A site built from β-strands and the loops beside them poses a mixed chemical problem. Backbone groups need hydrogen-bond partners, nonpolar side chains need shelter from water, and a binder has to supply both in a compatible geometry. Here the target was a methyltransferase from Weizmannia acidilactici, possibly a single domain of it, and the binder was a 113-residue nanobody.

Target sequence: MGWTTDLPKTLANIFGYLKPVGTFIFSWEHPFYSRIAYNGKQFIMKESYHDEEPLQKESWHGVPIVMHQRKISTFVNELIRHGFIIENMVEEFFGETDTNSNPNEWYVSQKAALVPPTIIFKASKPQ

Starting nanobody: QVQLVESGGGLVQPGRSLRLSCAASGYTLIFIPMAWYRQAPGKQRELVASIFGSGSTNYADSVKGRFTISRDNGKNTVYLQMNSLKPEDTAVYYCNVPHLGYWGQGTQVTVSS

Backbone model:
Amino acid sequence: MGWTTDLPKTLANIFGYLKPVGTFIFSWEHPFYSRIAYNGKQFIMKESYHDEEPLQKESWHGVPIVMHQRKISTFVNELIRHGFIIENMVEEFFGETDTNSNPNEWYVSQKAALVPPTIIFKASKPQ
Amino acid sequence: QVQLVESGGGLVQPGRSLRLSCAASGYTLIFIPMAWYRQAPGKQRELVASIFGSGSTNYADSVKGRFTISRDNGKNTVYLQMNSLKPEDTAVYYCNVPHLGYWGQGTQVTVSS
Repeated sequence: MGWTTDLPKTLANIFGYLKPVGTFIFSWEHPFYSRIAYNGKQFIMKESYHDEEPLQKESWHGVPIVMHQRKISTFVNELIRHGFIIENMVEEFFGETDTNSNPNEWYVSQKAALVPPTIIFKASKPQ
Repeated sequence: QVQLVESGGGLVQPGRSLRLSCAASGYTLIFIPMAWYRQAPGKQRELVASIFGSGSTNYADSVKGRFTISRDNGKNTVYLQMNSLKPEDTAVYYCNVPHLGYWGQGTQVTVSS
């Protein structure tokens, strides 16, 4: 099931599910990471950060998905609008570096060194 | 706050299979990246496989084609299916949430004739 189409409904359901002071941790592909591509020479912005229109993408496993390209402020403001307290946000890739020289993946590794691949929110329901 | 508990390790003969499980409890985890690492005696801990919220996976070259990482939607559980096991796969296997630094206690896998 893709979580790509209805962020407000998803957050409303989580809010209803959580007990008071309940905490959840939510992850998404980082909005900058999803908009940057390698053109054979350098990493470029292939799409405007301001564009939140859905994109049809073929997944890594060949299954088509629709991906909503959202800004960080969209995630933050939707969490706030649904009554969550944002406890923490993480943009960095923690800790380990695969030092293998896999030529098929080197530019993905270099991309992650420049732009965080993931954004993570820790949020809670108030009392 | 997040507790990770691995299970499914054991002693098996080469060529056999094991399935490891990692159950997460505490916070509700939504689309969180999860990973399996292993550490053999006298060696550094190494990444074995990872799975992202999107379902995308990565594997160490030494396990590609033999190991499969998967997750169970709704159970907060990640699995590592290990097929065609070799003595070189002998290690303690750890479940990890990479971006948050949570680690399990580990489960021993021993592949020996």

All structures and effects on binding were computational judgments from predicted interfaces, and none was measured. Residues are numbered sequentially along each chain, without an antibody numbering scheme. Each trial was built on and compared with the reference, meaning the best design up to that point. The starting nanobody, which could not be placed reliably on the target, was the first reference.

In trial 1, grafting Y27W/I32F onto the reference loosened its predicted grip. Both substitutions enlarged side chains in CDR1, the nanobody's first binding loop. Neither parent nor variant had a trustworthy binding mode, so no contacts could explain the decline.

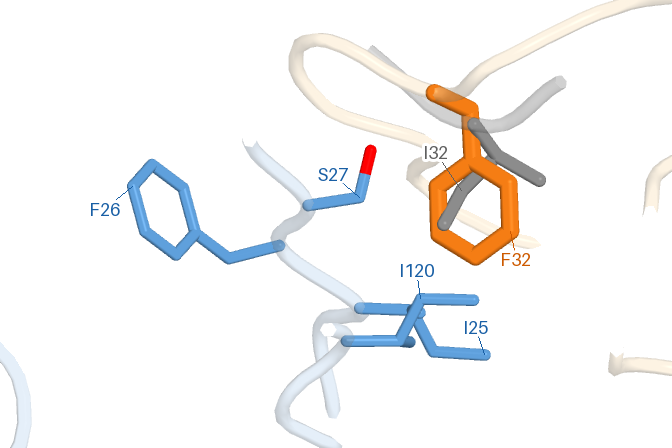
I32F near target I25, F26, S27 and I120, with the old side chain in gray, the new one in orange and target residues in blue. Only one of the repeated predictions is pictured each time, with dashes for its possible hydrogen bonds; a bond that most other predictions lack is treated as absent in the text.

In trial 2, predicted binding strength for the I32L/N58R variant was lower than for the reference. Leucine moved the branch point of a CDR1 side chain, and arginine added a positive charge to CDR2. The placement remained uncertain, leaving the cause unknown.

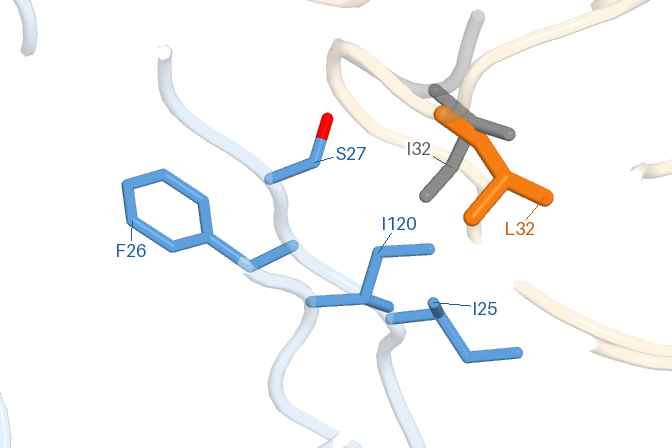
I32L beside target I25, F26, S27 and I120.

In trial 3, L29K/I32M was predicted to be detrimental to binding. It put a charge and a flexible, unbranched side chain into CDR1, again without yielding a dependable complex. Every replacement of I32 had come with a second substitution, so none could be blamed individually.

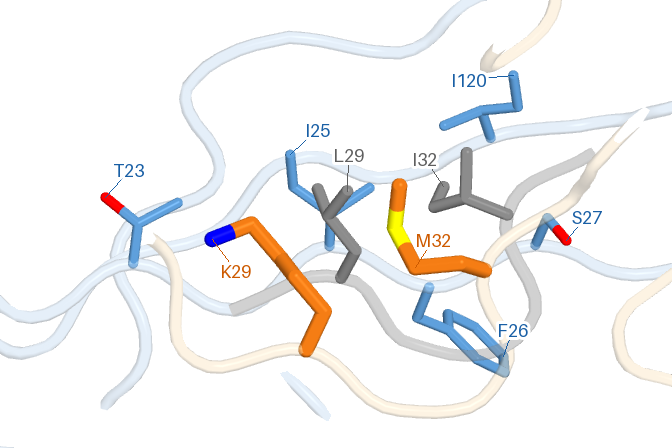
L29K and I32M with target T23, I25, F26, S27 and I120.

In trial 4, F31M/S54Q made the nanobody stick more tightly in the model. A credible binding mode emerged, in which M31 of CDR1 lay against target W3 and hydrogen-bonded through its backbone to target S27, while Q54 of CDR2 rested on target W106. Flexible methionine may have fitted more easily than a rigid ring, and glutamine could reach farther than serine, though their contributions were not separable. This variant became the reference.

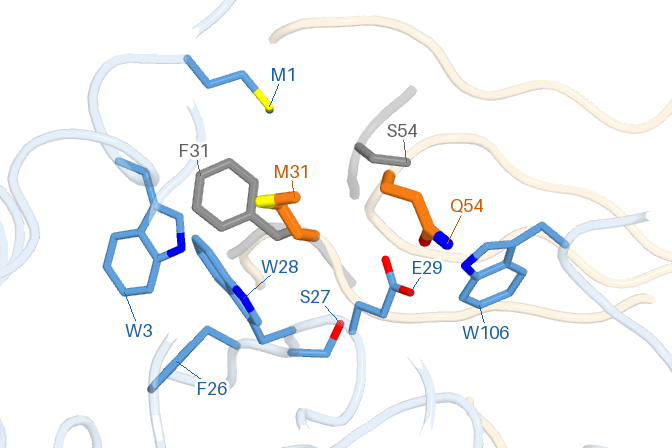
F31M and S54Q among target residues including W3, S27, W28 and W106.

For I30T/F52G in trial 5, the computed verdict was severe impairment. In the reference, I30 of CDR1 had touched target I14 and F26 while pairing its backbone with target I25 and S27. F52 of CDR2 had nestled among target F94, W106, Y107, P117 and T118. The variant lost any clear placement, plausibly because one nonpolar anchor became more polar and the other lost its side chain altogether.

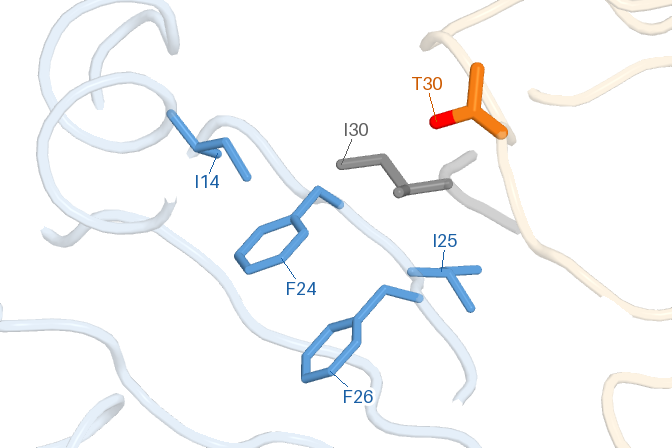
I30T, laid onto the earlier design's pose, with target I14, F24, I25 and F26.

Grafting L29D/F52R onto the reference in trial 6 greatly weakened its modelled grip. L29 of CDR1 had covered target I25, and F52 had occupied the largely aromatic patch around target W106. With both replaced by charged residues, no convincing complex remained. Burying charges on these surfaces would probably have cost too much in lost hydration.

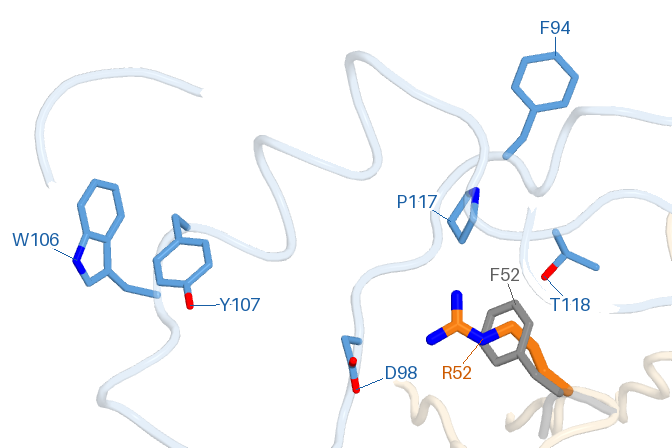
F52R near target F94, W106, Y107, P117 and T118.

In trial 7, the M31D/H99F variant was predicted to bind far more strongly than the reference. D31 gave up methionine's contact with target W3, but kept the backbone bond to S27 and added a hydrogen bond to the backbone of target M1. In CDR3, H99 had touched target V90, E92 and F93 and hydrogen-bonded to the F93 backbone. F99 gave up that bond and V90, and reached target F94, T118 and I120 instead.

A fully nonpolar ring probably suited this mostly hydrophobic surface better than histidine, although D31 may have shared the credit. Framework residue L47 also came to lie on target F94 as the nanobody's P33 left it. Both substitutions were carried forward.

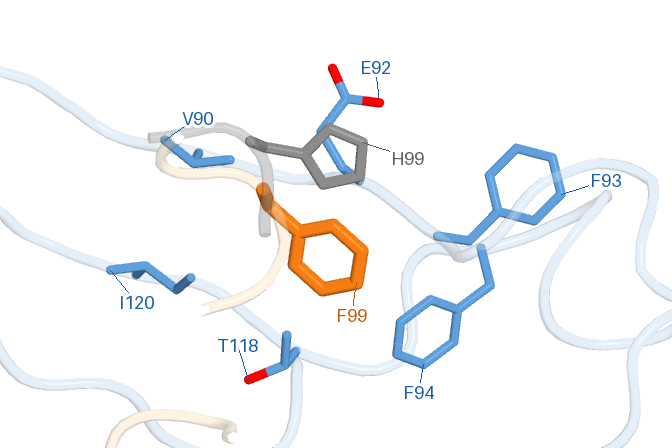
H99F with target V90, E92, F93, F94, T118 and I120.

In trial 8, I30V/P98H was predicted to be strongly detrimental. V30 retained isoleucine's backbone pairing and its contacts, by then with target M1, F24 and F26. In CDR3, however, P98 had sat against target F94, whereas H98 only grazed target I120, and the nanobody's F52 lost F94 too. This pointed to the proline, whose compact ring may have both covered F94 and shaped the loop, though valine was not tested alone.

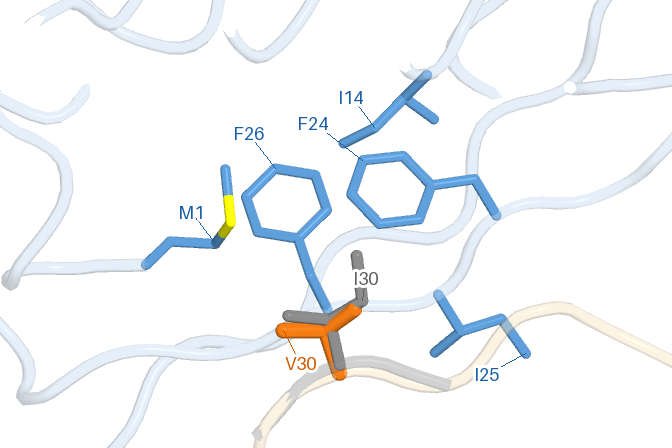
I30V beside target M1, I14, F24, I25 and F26.

In trial 9, I30L/N58L made the nanobody hold on more tightly, according to the prediction. L30 preserved the backbone pairing and contacts with target M1 and F24, but let go of F26. In CDR2, N58 had touched only target Y107, while L58 also reached F94 and T99. Replacing an amide with a similarly sized hydrocarbon beside aromatic rings seemed the likelier source of the gain. The pair was kept in the new reference.

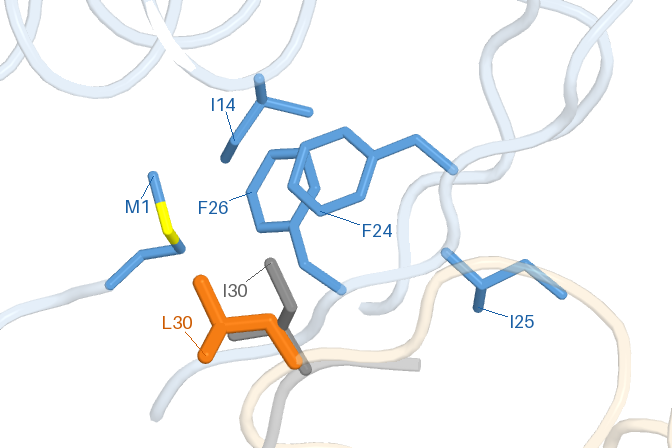
I30L with target M1, I14, F24, I25 and F26.

For Q54S/F99H in trial 10, the predicted verdict was a large impairment. Restoring these starting residues left the nanobody without a reliable placement. Q54 had lain against target W28 and W106, and F99 against the surface from E92 to I120. Since H99 had permitted a defined complex alongside Q54 in trial 4, shortening residue 54 may have contributed to the collapse.

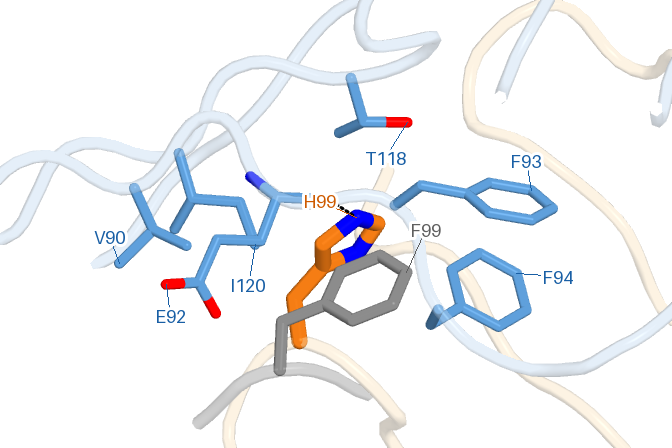
F99H near target V90, E92, F93, F94, T118 and I120.

Adding T28I/P33A in trial 11 sharply loosened the predicted grip. In CDR1, I28 kept threonine's backbone bonds to target T23 and I25 and its contact with F24, and it additionally reached Y17 and L18. A33 formed a backbone bond to target S27 but lost proline's contact with I120. Elsewhere, the nanobody's L100 met target V90 and its Y102 bonded to K122, while its L47 and L58 left target F94 and its F52 left T118. The new contacts apparently could not compensate for disturbed packing around F94.

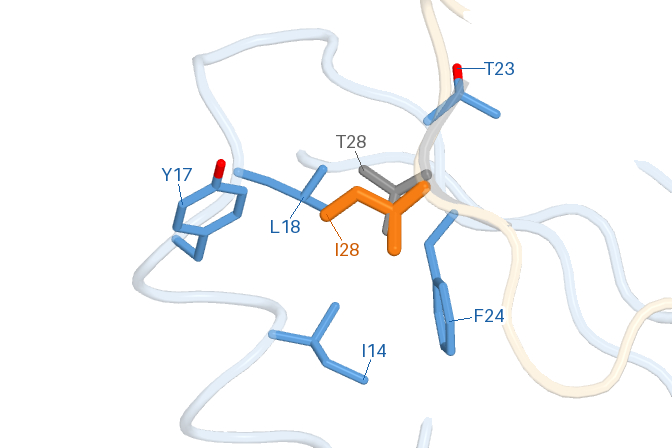
T28I with target I14, Y17, L18, T23 and F24.

In trial 12, computed binding strength for T28K/D31E fell far below that of the reference. K28 made the same contacts as threonine. E31 kept aspartate's hydrogen bonds and added one to target W3, but no longer touched W28, and the nanobody's L30 slipped off target M1. These modest shifts did not readily explain so large a drop.

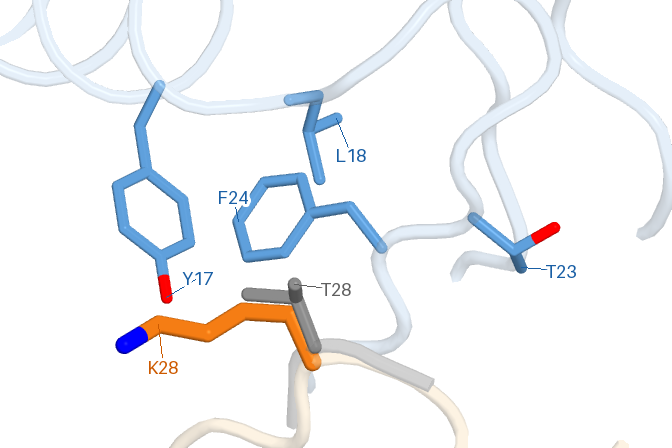
T28K beside target Y17, L18, T23 and F24.

In trial 13, G53N/S56T was expected to harm binding substantially. G53 of CDR2 had only brushed target W3 and W28, whereas N53 pressed against W28 and hydrogen-bonded to T118. T56 touched target W106, as serine had. The nanobody's L100 and Y102 again engaged target V90 and K122, but its L58 lost F94 and its F99 lost I120. A side chain in place of glycine may have nudged the nanobody out of its better fit.

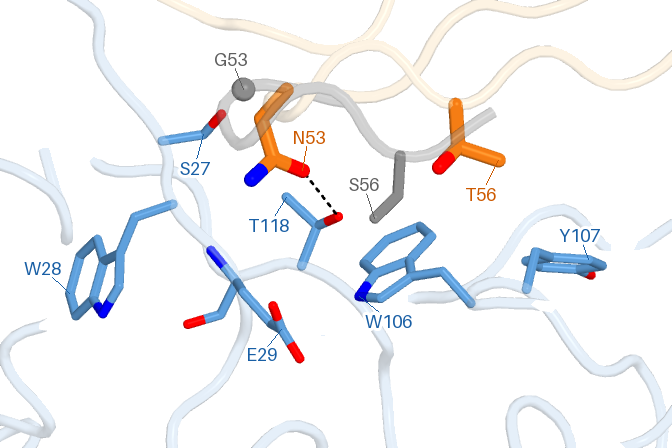
G53N and S56T with target S27, W28, E29, W106, Y107 and T118.

In trial 14, T28I/L58N made the modelled nanobody stick much less tightly. I28 again reached target Y17 and L18, but N58 surrendered leucine's contacts with F94, T99 and Y107 and merely skimmed G95 and E96. The nanobody's L30 lost target M1 and its F99 lost I120, although Y102 bonded to K122. The result supported leucine at 58, with the caveat that T28I had also been part of the decline in trial 11.

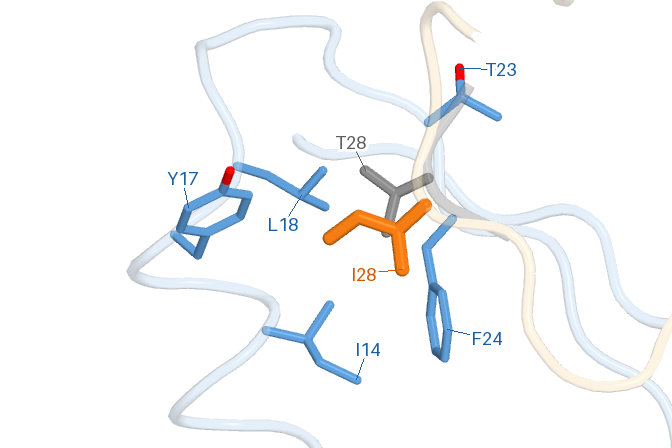
T28I near target I14, Y17, L18, T23 and F24.

For F52S/S56L in trial 15, the computed verdict was a steep loss of binding. F52 had contacted target F94, W106, Y107 and T118, with S56 alongside W106, and the variant had no well-defined binding mode. Leucine at 56 may have crowded W106, or simply failed to replace the missing ring. Glycine, arginine and serine at 52 had each now accompanied a loss of placement.

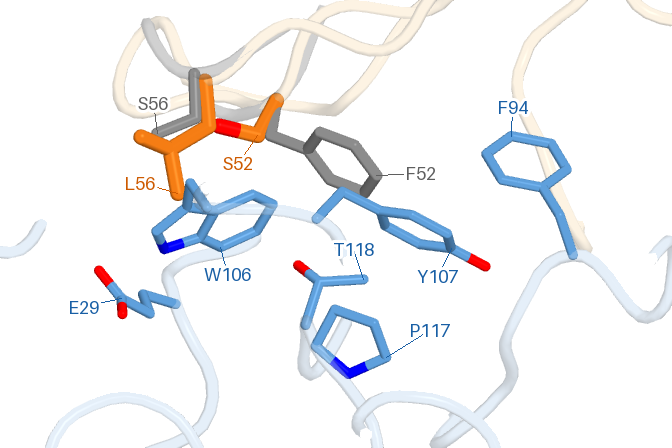
F52S and S56L, laid onto the earlier design's pose, with target residues including F94, W106, Y107 and T118.

Grafting G53R/F99Y onto the reference in trial 16 drastically loosened its predicted grip, and the complex could no longer be placed with confidence. Arginine added bulk and charge where glycine had skirted target W3 and W28. Tyrosine added a hydroxyl to the ring that had lain against target F93, F94 and I120. Either could have disrupted the fit.

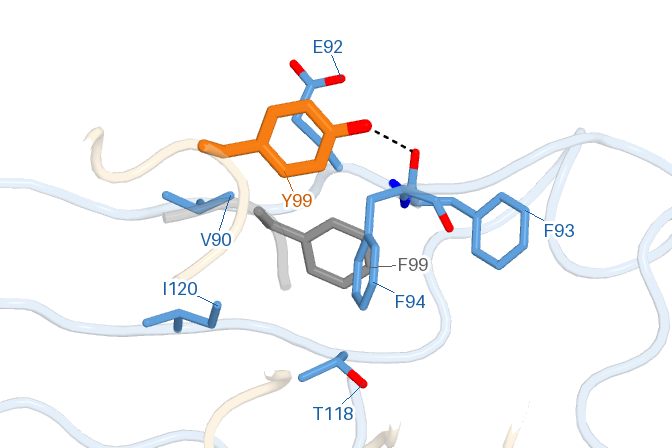
F99Y with target V90, E92, F93, F94, T118 and I120.

The best design overall was the one from trial 9, which differed from the start by I30L/F31D/S54Q/N58L/H99F. It had a confidently modelled interface and was predicted to bind far better than the starting nanobody.

Final nanobody: QVQLVESGGGLVQPGRSLRLSCAASGYTLLDIPMAWYRQAPGKQRELVASIFGQGSTLYADSVKGRFTISRDNGKNTVYLQMNSLKPEDTAVYYCNVPFLGYWGQGTQVTVSS

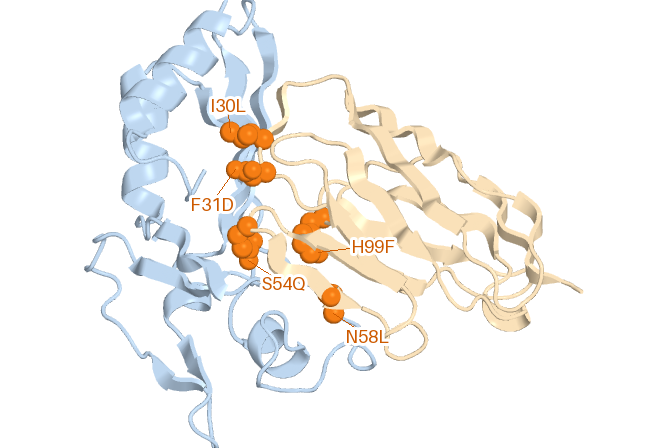
The whole final complex, with the target in pale blue, the nanobody in pale orange and side chains that differ from the start as orange spheres.

The predictions favored a binder that paired its CDR1 backbone with the target strand at T23, I25 and S27. That pairing ran through nanobody positions 28, 30 and 31, with threonine at 28, aliphatic side chains at 29 and 30, and a short aspartate at 31 reaching the backbone of target M1. They also favored nonpolar cover for target F94 and its surroundings, supplied by phenylalanines at 52 and 99, leucines at 47 and 58, and proline at 98. P33 and L100 helped cover target I120, Q54 lay against target W28 and W106, and 53 remained glycine.

They disfavored variants that put charges at 29 and 52, removed the ring at 52, enlarged 53, replaced either proline, or made 58 or 99 more polar. Because substitutions came in pairs, these preferences were inferences. Extra contacts at target Y17, L18 or K122 never made up, in the model, for weakened packing at F94 or I120.